# Mutating a minibinder against an archaeal DUF2203 protein

Target, a DUF2203 family protein from Archaea: MVGGDEAKPLGGRPMEPEAFTDNEDIISALPIKSHLVSLEAARFSLPTIKRLIPLLQSMQDQATALTEELNILMDGMLPEDPHIVEISDLLAKIVVEWQATNAAATASGAILSSIDPAIVEWYSVIDGRLALFCWNEGEADIEWFHWPEDGCLSRRPILEA

Starting minibinder, 73 residues: MSAEELLEKVVKALKEALGPMGGVMGGLLRSKMAKNDPESKKLAKRFVKFLPQFFESPEDVEVAKELIKKLEQ

In silico complex, binder last:
């Protein structure tokens, strides 16, 4: 039901996943290691992503702080200082856990364009064109997309039948 | 390949592997290399030896090893 709403001409309709392989030009434009994700699949993955984002943010803050501490120690201290070894070990553990958590968050094909604040995107097809779904931290669900040449700031509404 | 070219490849690999956190680490590495004195090169080499454990790509590990060799003269 669309009555007098100007947003309708600016929006776009998702393509069903069964048709993804029919778009050779779109697939060739897709970055290496990326794949197309349906709106349904992206939305299904979102609750897990929402739970993992605070963990990723916390680990990133800790790793950043340890890197800055290491910078100070390496600039002004002896290279063999046991404290440098201890900080390096802690940093390695946090980074490894961050990588594992990030892999879990992006398993659906999600792209974390930003972690703090969180901006999450998925490649898909809207109206026969390559597009990206866009979810910003704090939003309830995925309701927006943008074209690759634009950005999440220029996003448009997803039109559902 | 020059040390500068290798540095930028390592920084790119860090950002791909670790996102914004990789940017912070890359900034540290860039800072130590920019000073271009013997002590800063030693610190840069030590830091580069630390980084490959975070890389998934064998090519990125090899770039880091090449950078280490350049820092050793």
């Amino acid at each position: 039901m669309v009555g007098g709403d100007e947003a309708k001409p600016l929006g776009g309709r998702p393509m069903e996943p069964e048709a993804f392989t029919d778009n050779e030009d779109i697939i060739s434009a897709l970055p290496i290691k990326s794949h197309l994700v349906s709106l349904e699949a992206a939305r299904f993955s979102l609750p897990t992503i929402k739970r993992l984002i605070p963990l990723l943010q916390s680990m990133q803050d800790q790793a950043t702080a340890l890197t800055e501490e290491l910078n100070i120690l390496m600039d002004g201290m002896l290279p063999e200082d046991p404290h440098i070894v201890e900080i390096s070990d802690l940093l390695a553990k946090i980074v490894v856990e961050w990588q594992a958590t990030n892999a879990a968050a992006t398993a659906s094909g999600a792209i974390l364009s930003s972690i703090d604040p969180a901006i999450v995107e998925w490649y898909s097809v809207i109206d026969g064109r390559l597009a990206l779904f866009c979810w910003n931290e704090g939003e309830a669900d995925i309701e927006w997309f943008h074209w690759p040449e634009d950005g999440c700031l220029s996003r448009r509404p997803i039109l559902e039948a | 390949m020059s040390a500068e070219e290798l540095l930028e490849k390592v920084v790119k690999a860090l950002k791909e592997a670790l996102g914004p956190m990789g940017g912070v680490m890359g900034g540290l590495l860039r800072s130590k290399m920019a000073k271009n004195d013997p002590e800063s090169k030693k610190l840069a080499k030590r830091f580069v030896k630390f980084l490959p454990q975070f890389f998934e790509s064998p090519e990125d590990v090899e770039v880091a090893k090449e950078l280490i060799k350049k820092l050793e003269q």

The target site was largely helical. Its nonpolar residues, including Leu70, Met74, Leu91, Val95 and Trp98, lay among polar ones such as Gln60, Asn71, Asp75 and Gln99, and three binder helices rested against it.

All structures and changes in binding described here were computed by a model that evaluates predicted interfaces, and none was measured. Each mutant was compared with the template, meaning the best binder so far.

## 1. Leu43Lys

Leu43Lys ranked worse than the starting design. In binder helix 3, leucine had packed against target Met74, whereas the mutant could not be placed with confidence. A charged amine probably made a poor partner for that nonpolar side chain.

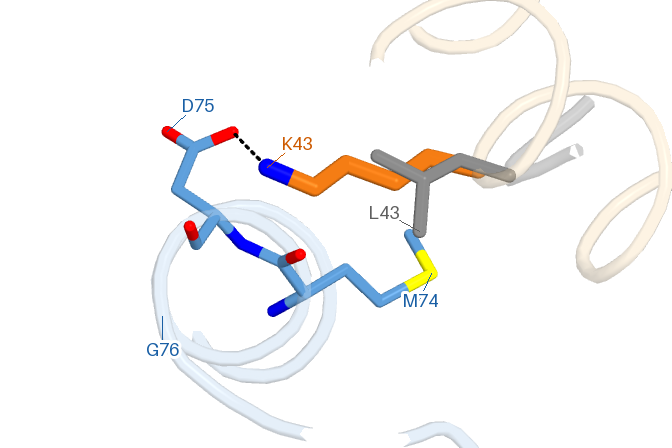
Leu43Lys near target Met74, Asp75 and Gly76, with the old side chain in gray, the new one in orange and target residues in blue. Only one of the repeated predictions is pictured each time, with dashes for its possible hydrogen bonds; the text follows the consensus of the predictions, so the two can differ.

## 2. Met25Trp

Met25Trp came out about level, so the template stood. Methionine in binder helix 2 had touched target Leu91. Tryptophan kept that contact, reached Val95 and hydrogen-bonded to Thr67, while the backbone of binder Ala17 gained a hydrogen bond to target Gln99. Packing was lost at target Gln60, Thr64 and Pro79, which may have offset the gains.

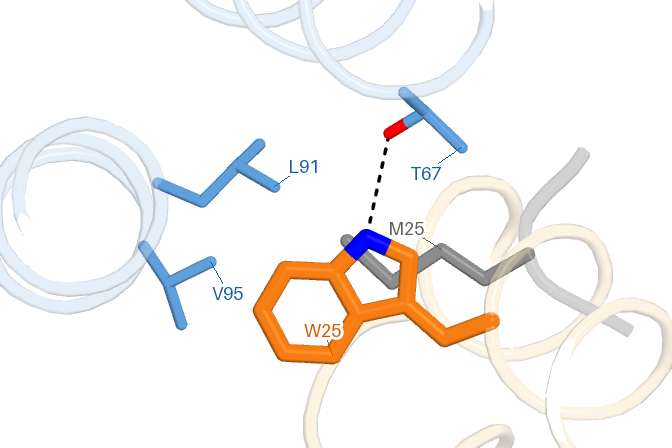
Met25Trp with target Thr67, Leu91 and Val95.

## 3. Lys32Tyr

Lys32Tyr was predicted to impair binding. The helix 2 lysine had formed a hydrogen bond to target Asn71 and a salt bridge with Asp75. Tyrosine yielded no reliable arrangement of the complex, perhaps because its large, rigid ring fitted poorly here.

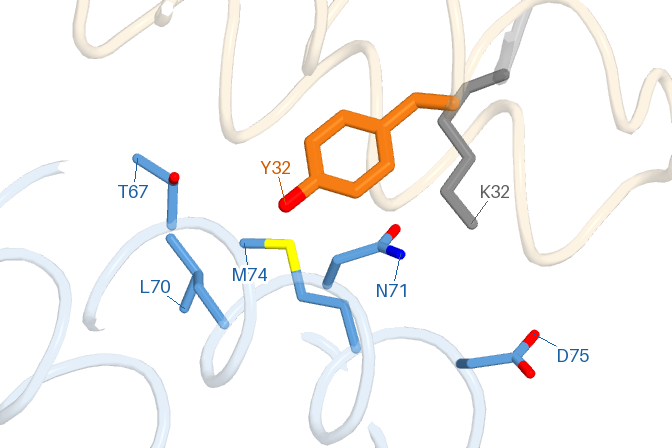
Lys32Tyr beside target Asn71, Met74 and Asp75.

## 4. Gly19Pro

Gly19Pro left the ranking essentially unchanged and was not kept. Both residues only grazed target Trp98 from a binder loop. Elsewhere, binder Lys32 traded its hydrogen bond to target Asn71 for contact with Met74, and binder Arg46 lost its packing against target Pro79.

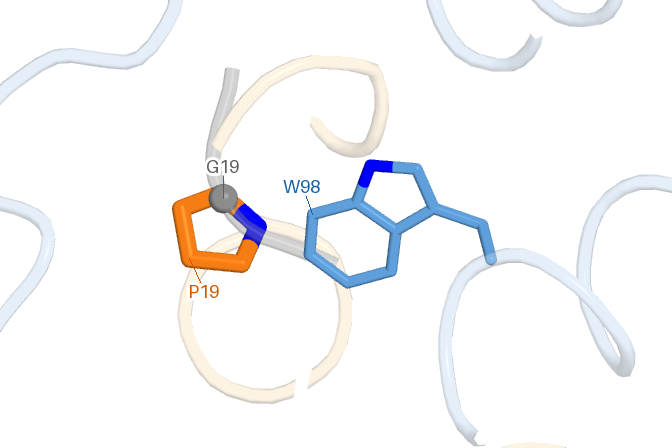
Gly19Pro near target Trp98.

## 5. Gln53Lys

Gln53Lys fell behind in the prediction. Glutamine in binder helix 3 had merely brushed target Ala92, yet the mutant's position on the target was uncertain. So faint a contact did not explain the result.

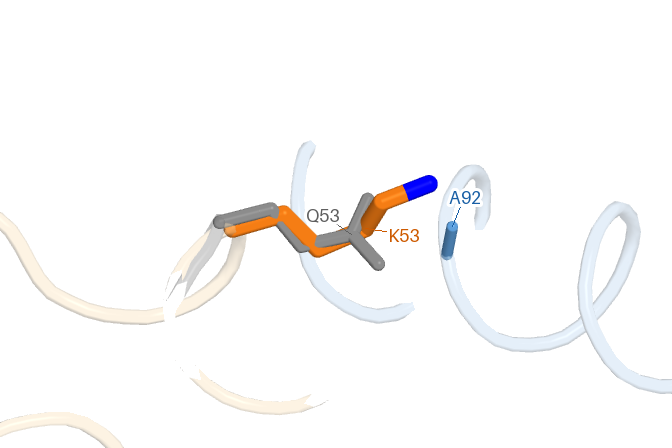
Gln53Lys laid onto the template's pose, near target Ala92.

## 6. Met21Phe

With Met21Phe, the design ranked worse. The helix 2 methionine had nestled among target Gln60, Ala63 and Trp98, and no dependable complex emerged after its replacement. A flexible chain may have followed this surface more easily than a flat ring could.

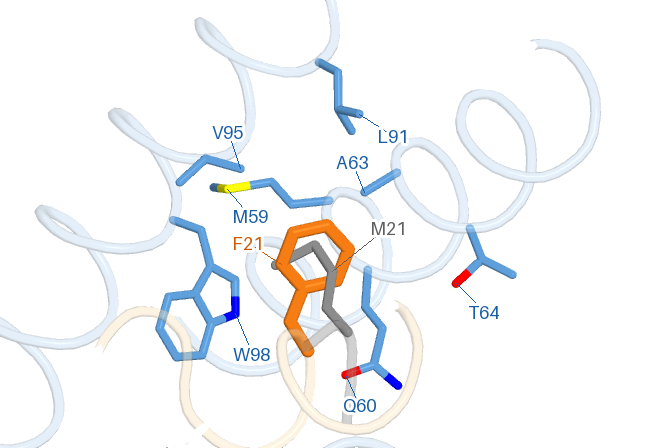
Met21Phe among target residues including Gln60, Ala63 and Trp98.

## 7. Gly19Leu

Gly19Leu came out behind the template. Glycine had had only marginal contact with target Trp98, and the leucine mutant gave no trustworthy contacts to compare. Since proline was tolerated, glycine itself was not essential, but leucine's larger side chain or backbone preferences may have suited the loop less well.

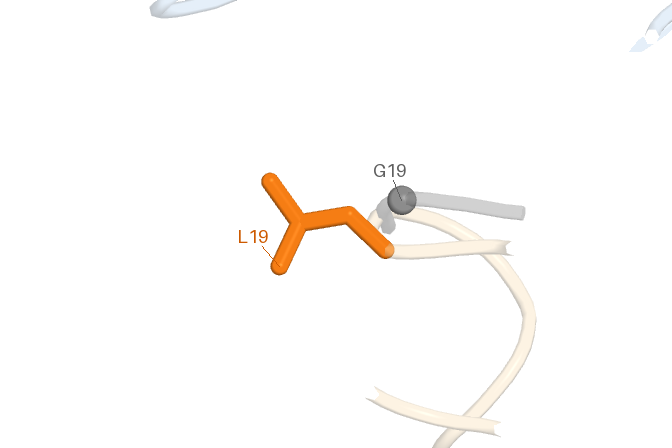
Gly19Leu, with no target residue close enough to be drawn.

## 8. Leu18Ser

Predicted binding weakened with Leu18Ser. From binder helix 1, leucine had lain against target Val95, Trp98 and Gln99. Serine left the binding mode unresolved, and was probably too small and polar to cover this patch.

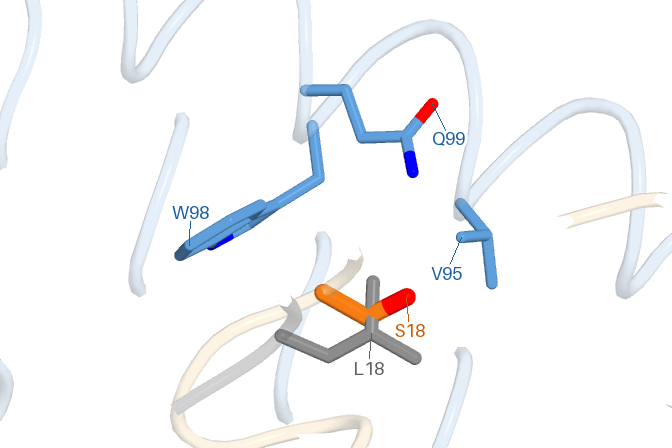
Leu18Ser facing target Val95, Trp98 and Gln99.

## 9. Glu39Arg

Glu39Arg ranked far better and became the template. Glutamate in binder helix 3 had made no lasting contact, but arginine hydrogen-bonded to the backbone of target Met74 and Met77. Its long side chain ends in hydrogen-bond donors, which glutamate lacks, and these likely suited the backbone carbonyls where the target helix gave way to a loop. Binder Leu28 also gained packing against target Leu70 and Met74, as did binder Lys32 against Met74.

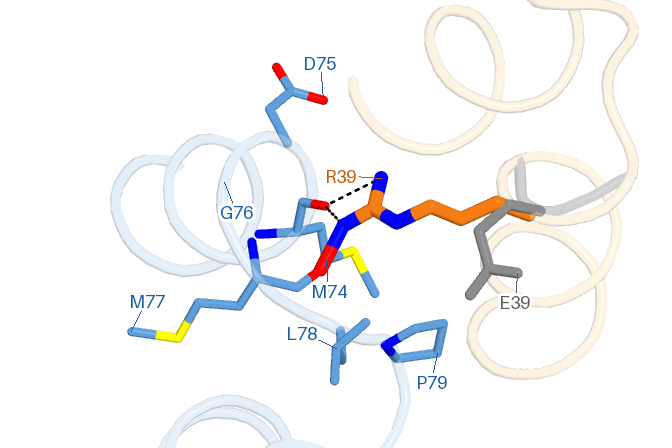
Glu39Arg beside target Met74 through Pro79, with the old binder laid onto the new pose.

## 10. Gln53Lys

On the template carrying Arg39, Gln53Lys ranked far worse. The light touch on target Ala92 disappeared, and lysine found no stable partner. Binder Met25 and Phe50 also lost their packing against target Leu91, as did binder Leu28 against target Met74. This suggests that a peripheral mutation can unsettle the nonpolar center of an interface.

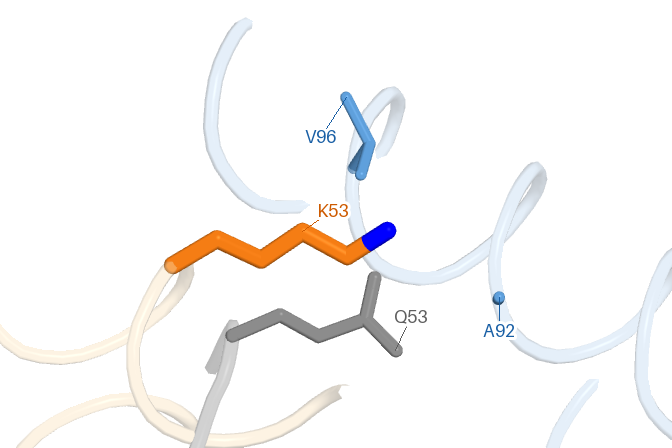
Gln53Lys with target Ala92 and Val96.

## 11. Leu28Asn

Leu28Asn was predicted to impair binding severely. Leucine in binder helix 2 had spanned target Thr67, Leu70, Asn71 and Met74, while the mutant had no well-defined placement. Asparagine is similar in size, so its polarity was the likelier problem.

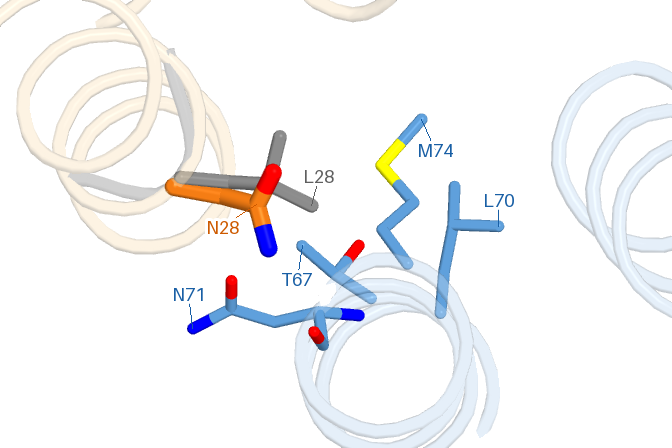
Leu28Asn laid onto the template's pose, with target Thr67, Leu70, Asn71 and Met74.

## 12. Met25Gln

Met25Gln came out far behind. Methionine had leaned on target Leu91, and with glutamine the model could not settle on a complex. Given that tryptophan was tolerated on the earlier template, this position seemed to need hydrophobic character more than a particular shape.

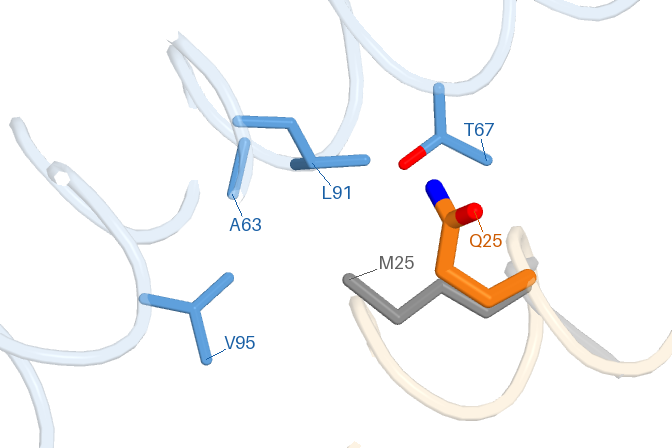
Met25Gln laid onto the template's pose, near target Ala63, Thr67, Leu91 and Val95.

## 13. Leu18Phe

The ranking dropped steeply with Leu18Phe. Leucine's contacts with target Val95, Trp98 and Gln99 gave way to an uncertain interface. Together with the serine result, this suggested a need for a medium-sized aliphatic side chain.

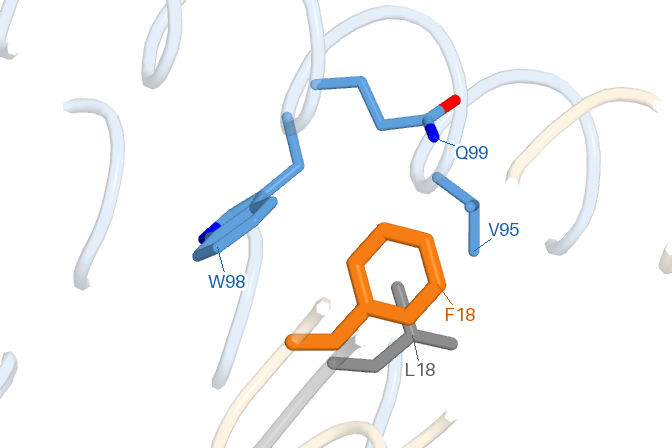
Leu18Phe beside target Val95, Trp98 and Gln99.

## 14. Ala17Phe

Ala17Phe ranked far worse. Alanine in binder helix 1 had scarcely reached target Trp98, and the mutant could not be positioned reliably. There may have been no room for a ring, though the contacts did not establish a cause.

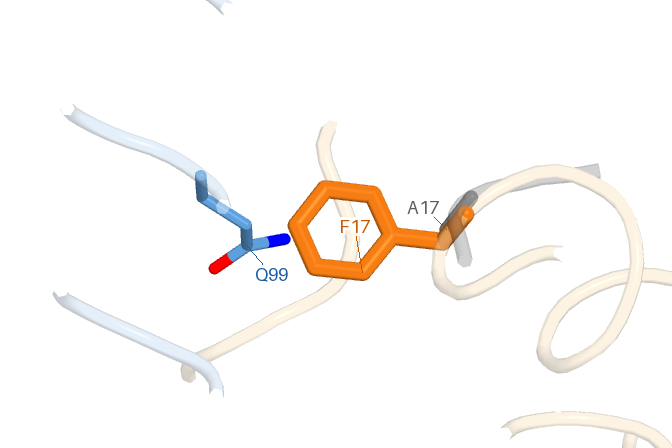
Ala17Phe laid onto the template's pose, near target Gln99.

## 15. Pro20Phe

Pro20Phe was predicted to improve binding and joined Glu39Arg in the template. At the start of binder helix 2, proline had only skimmed target Gln60, whereas phenylalanine packed against it. The larger side chain presumably covered surface that proline could not reach.

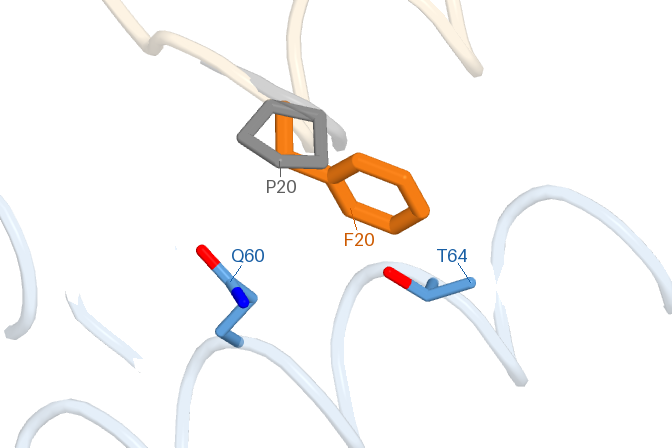
Pro20Phe with target Gln60 and Thr64.

## 16. Lys32Leu

Lys32Leu came out far ahead in the prediction and was kept. Leucine retained the packing against target Met74 but gave up the hydrogen bond to Asn71 and the salt bridge with Asp75. The binder shifted: its Phe20 moved from target Gln60 to Trp98 and Leu112, and its Leu18 gained a backbone hydrogen bond to target Trp98. Binder Met21 and Val24 lost contact with target Gln60 and Thr64, respectively.

A compact aliphatic residue may have allowed a seating that lysine and tyrosine did not, although tyrosine was tested on a different template.

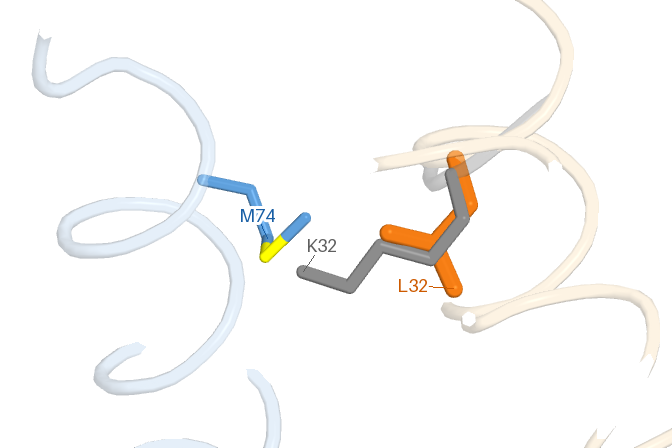
Lys32Leu beside target Met74, with the old binder laid onto the new pose.

## What this target wants from a binder

The best design, Pro20Phe/Lys32Leu/Glu39Arg, ranked far better than the start and had a confidently predicted interface.

Its sequence: MSAEELLEKVVKALKEALGFMGGVMGGLLRSLMAKNDPRSKKLAKRFVKFLPQFFESPEDVEVAKELIKKLEQ

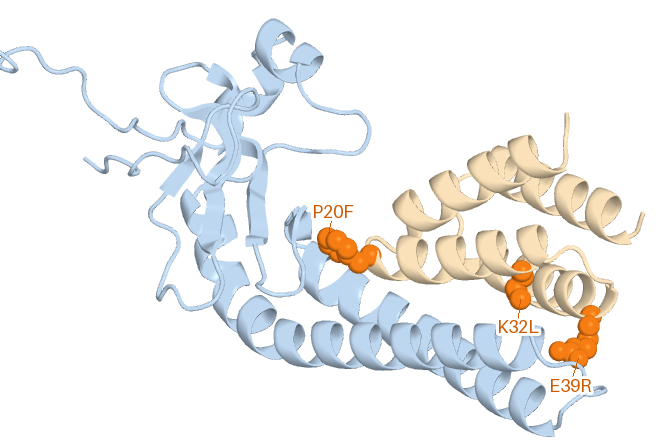
The whole final complex, with the target in pale blue, the binder in pale orange and the side chains of Pro20Phe/Lys32Leu/Glu39Arg as orange spheres.

The predictions favored a broad hydrophobic face with well-matched side chains. Around target Trp98, that meant leucine at binder position 18, phenylalanine at 20 and flexible methionine at 21, with Phe20 also reaching target Leu112 through Ile115. Binder position 25 called for a hydrophobic residue against target Leu91 and Val95. Leucines at binder positions 28, 32 and 43 covered the region of target Leu70 and Met74. Binder Phe47, Phe50 and Phe54 extended this face but were never varied.

Among polar contacts, the predictions favored arginine at binder position 39, which in the final complex hydrogen-bonded to the backbone of target Leu73, Gly76 and Leu78. Binder Lys35, Arg46 and Glu56 formed salt bridges with target Asp75, Asp89 and Lys33, respectively, though their value went untested.

In the binder, the predictions disfavored polar or charged replacements at positions 18, 25, 28 and 43, aromatic rings at 17, 18, 21 and 32, leucine at 19 and lysine at 53.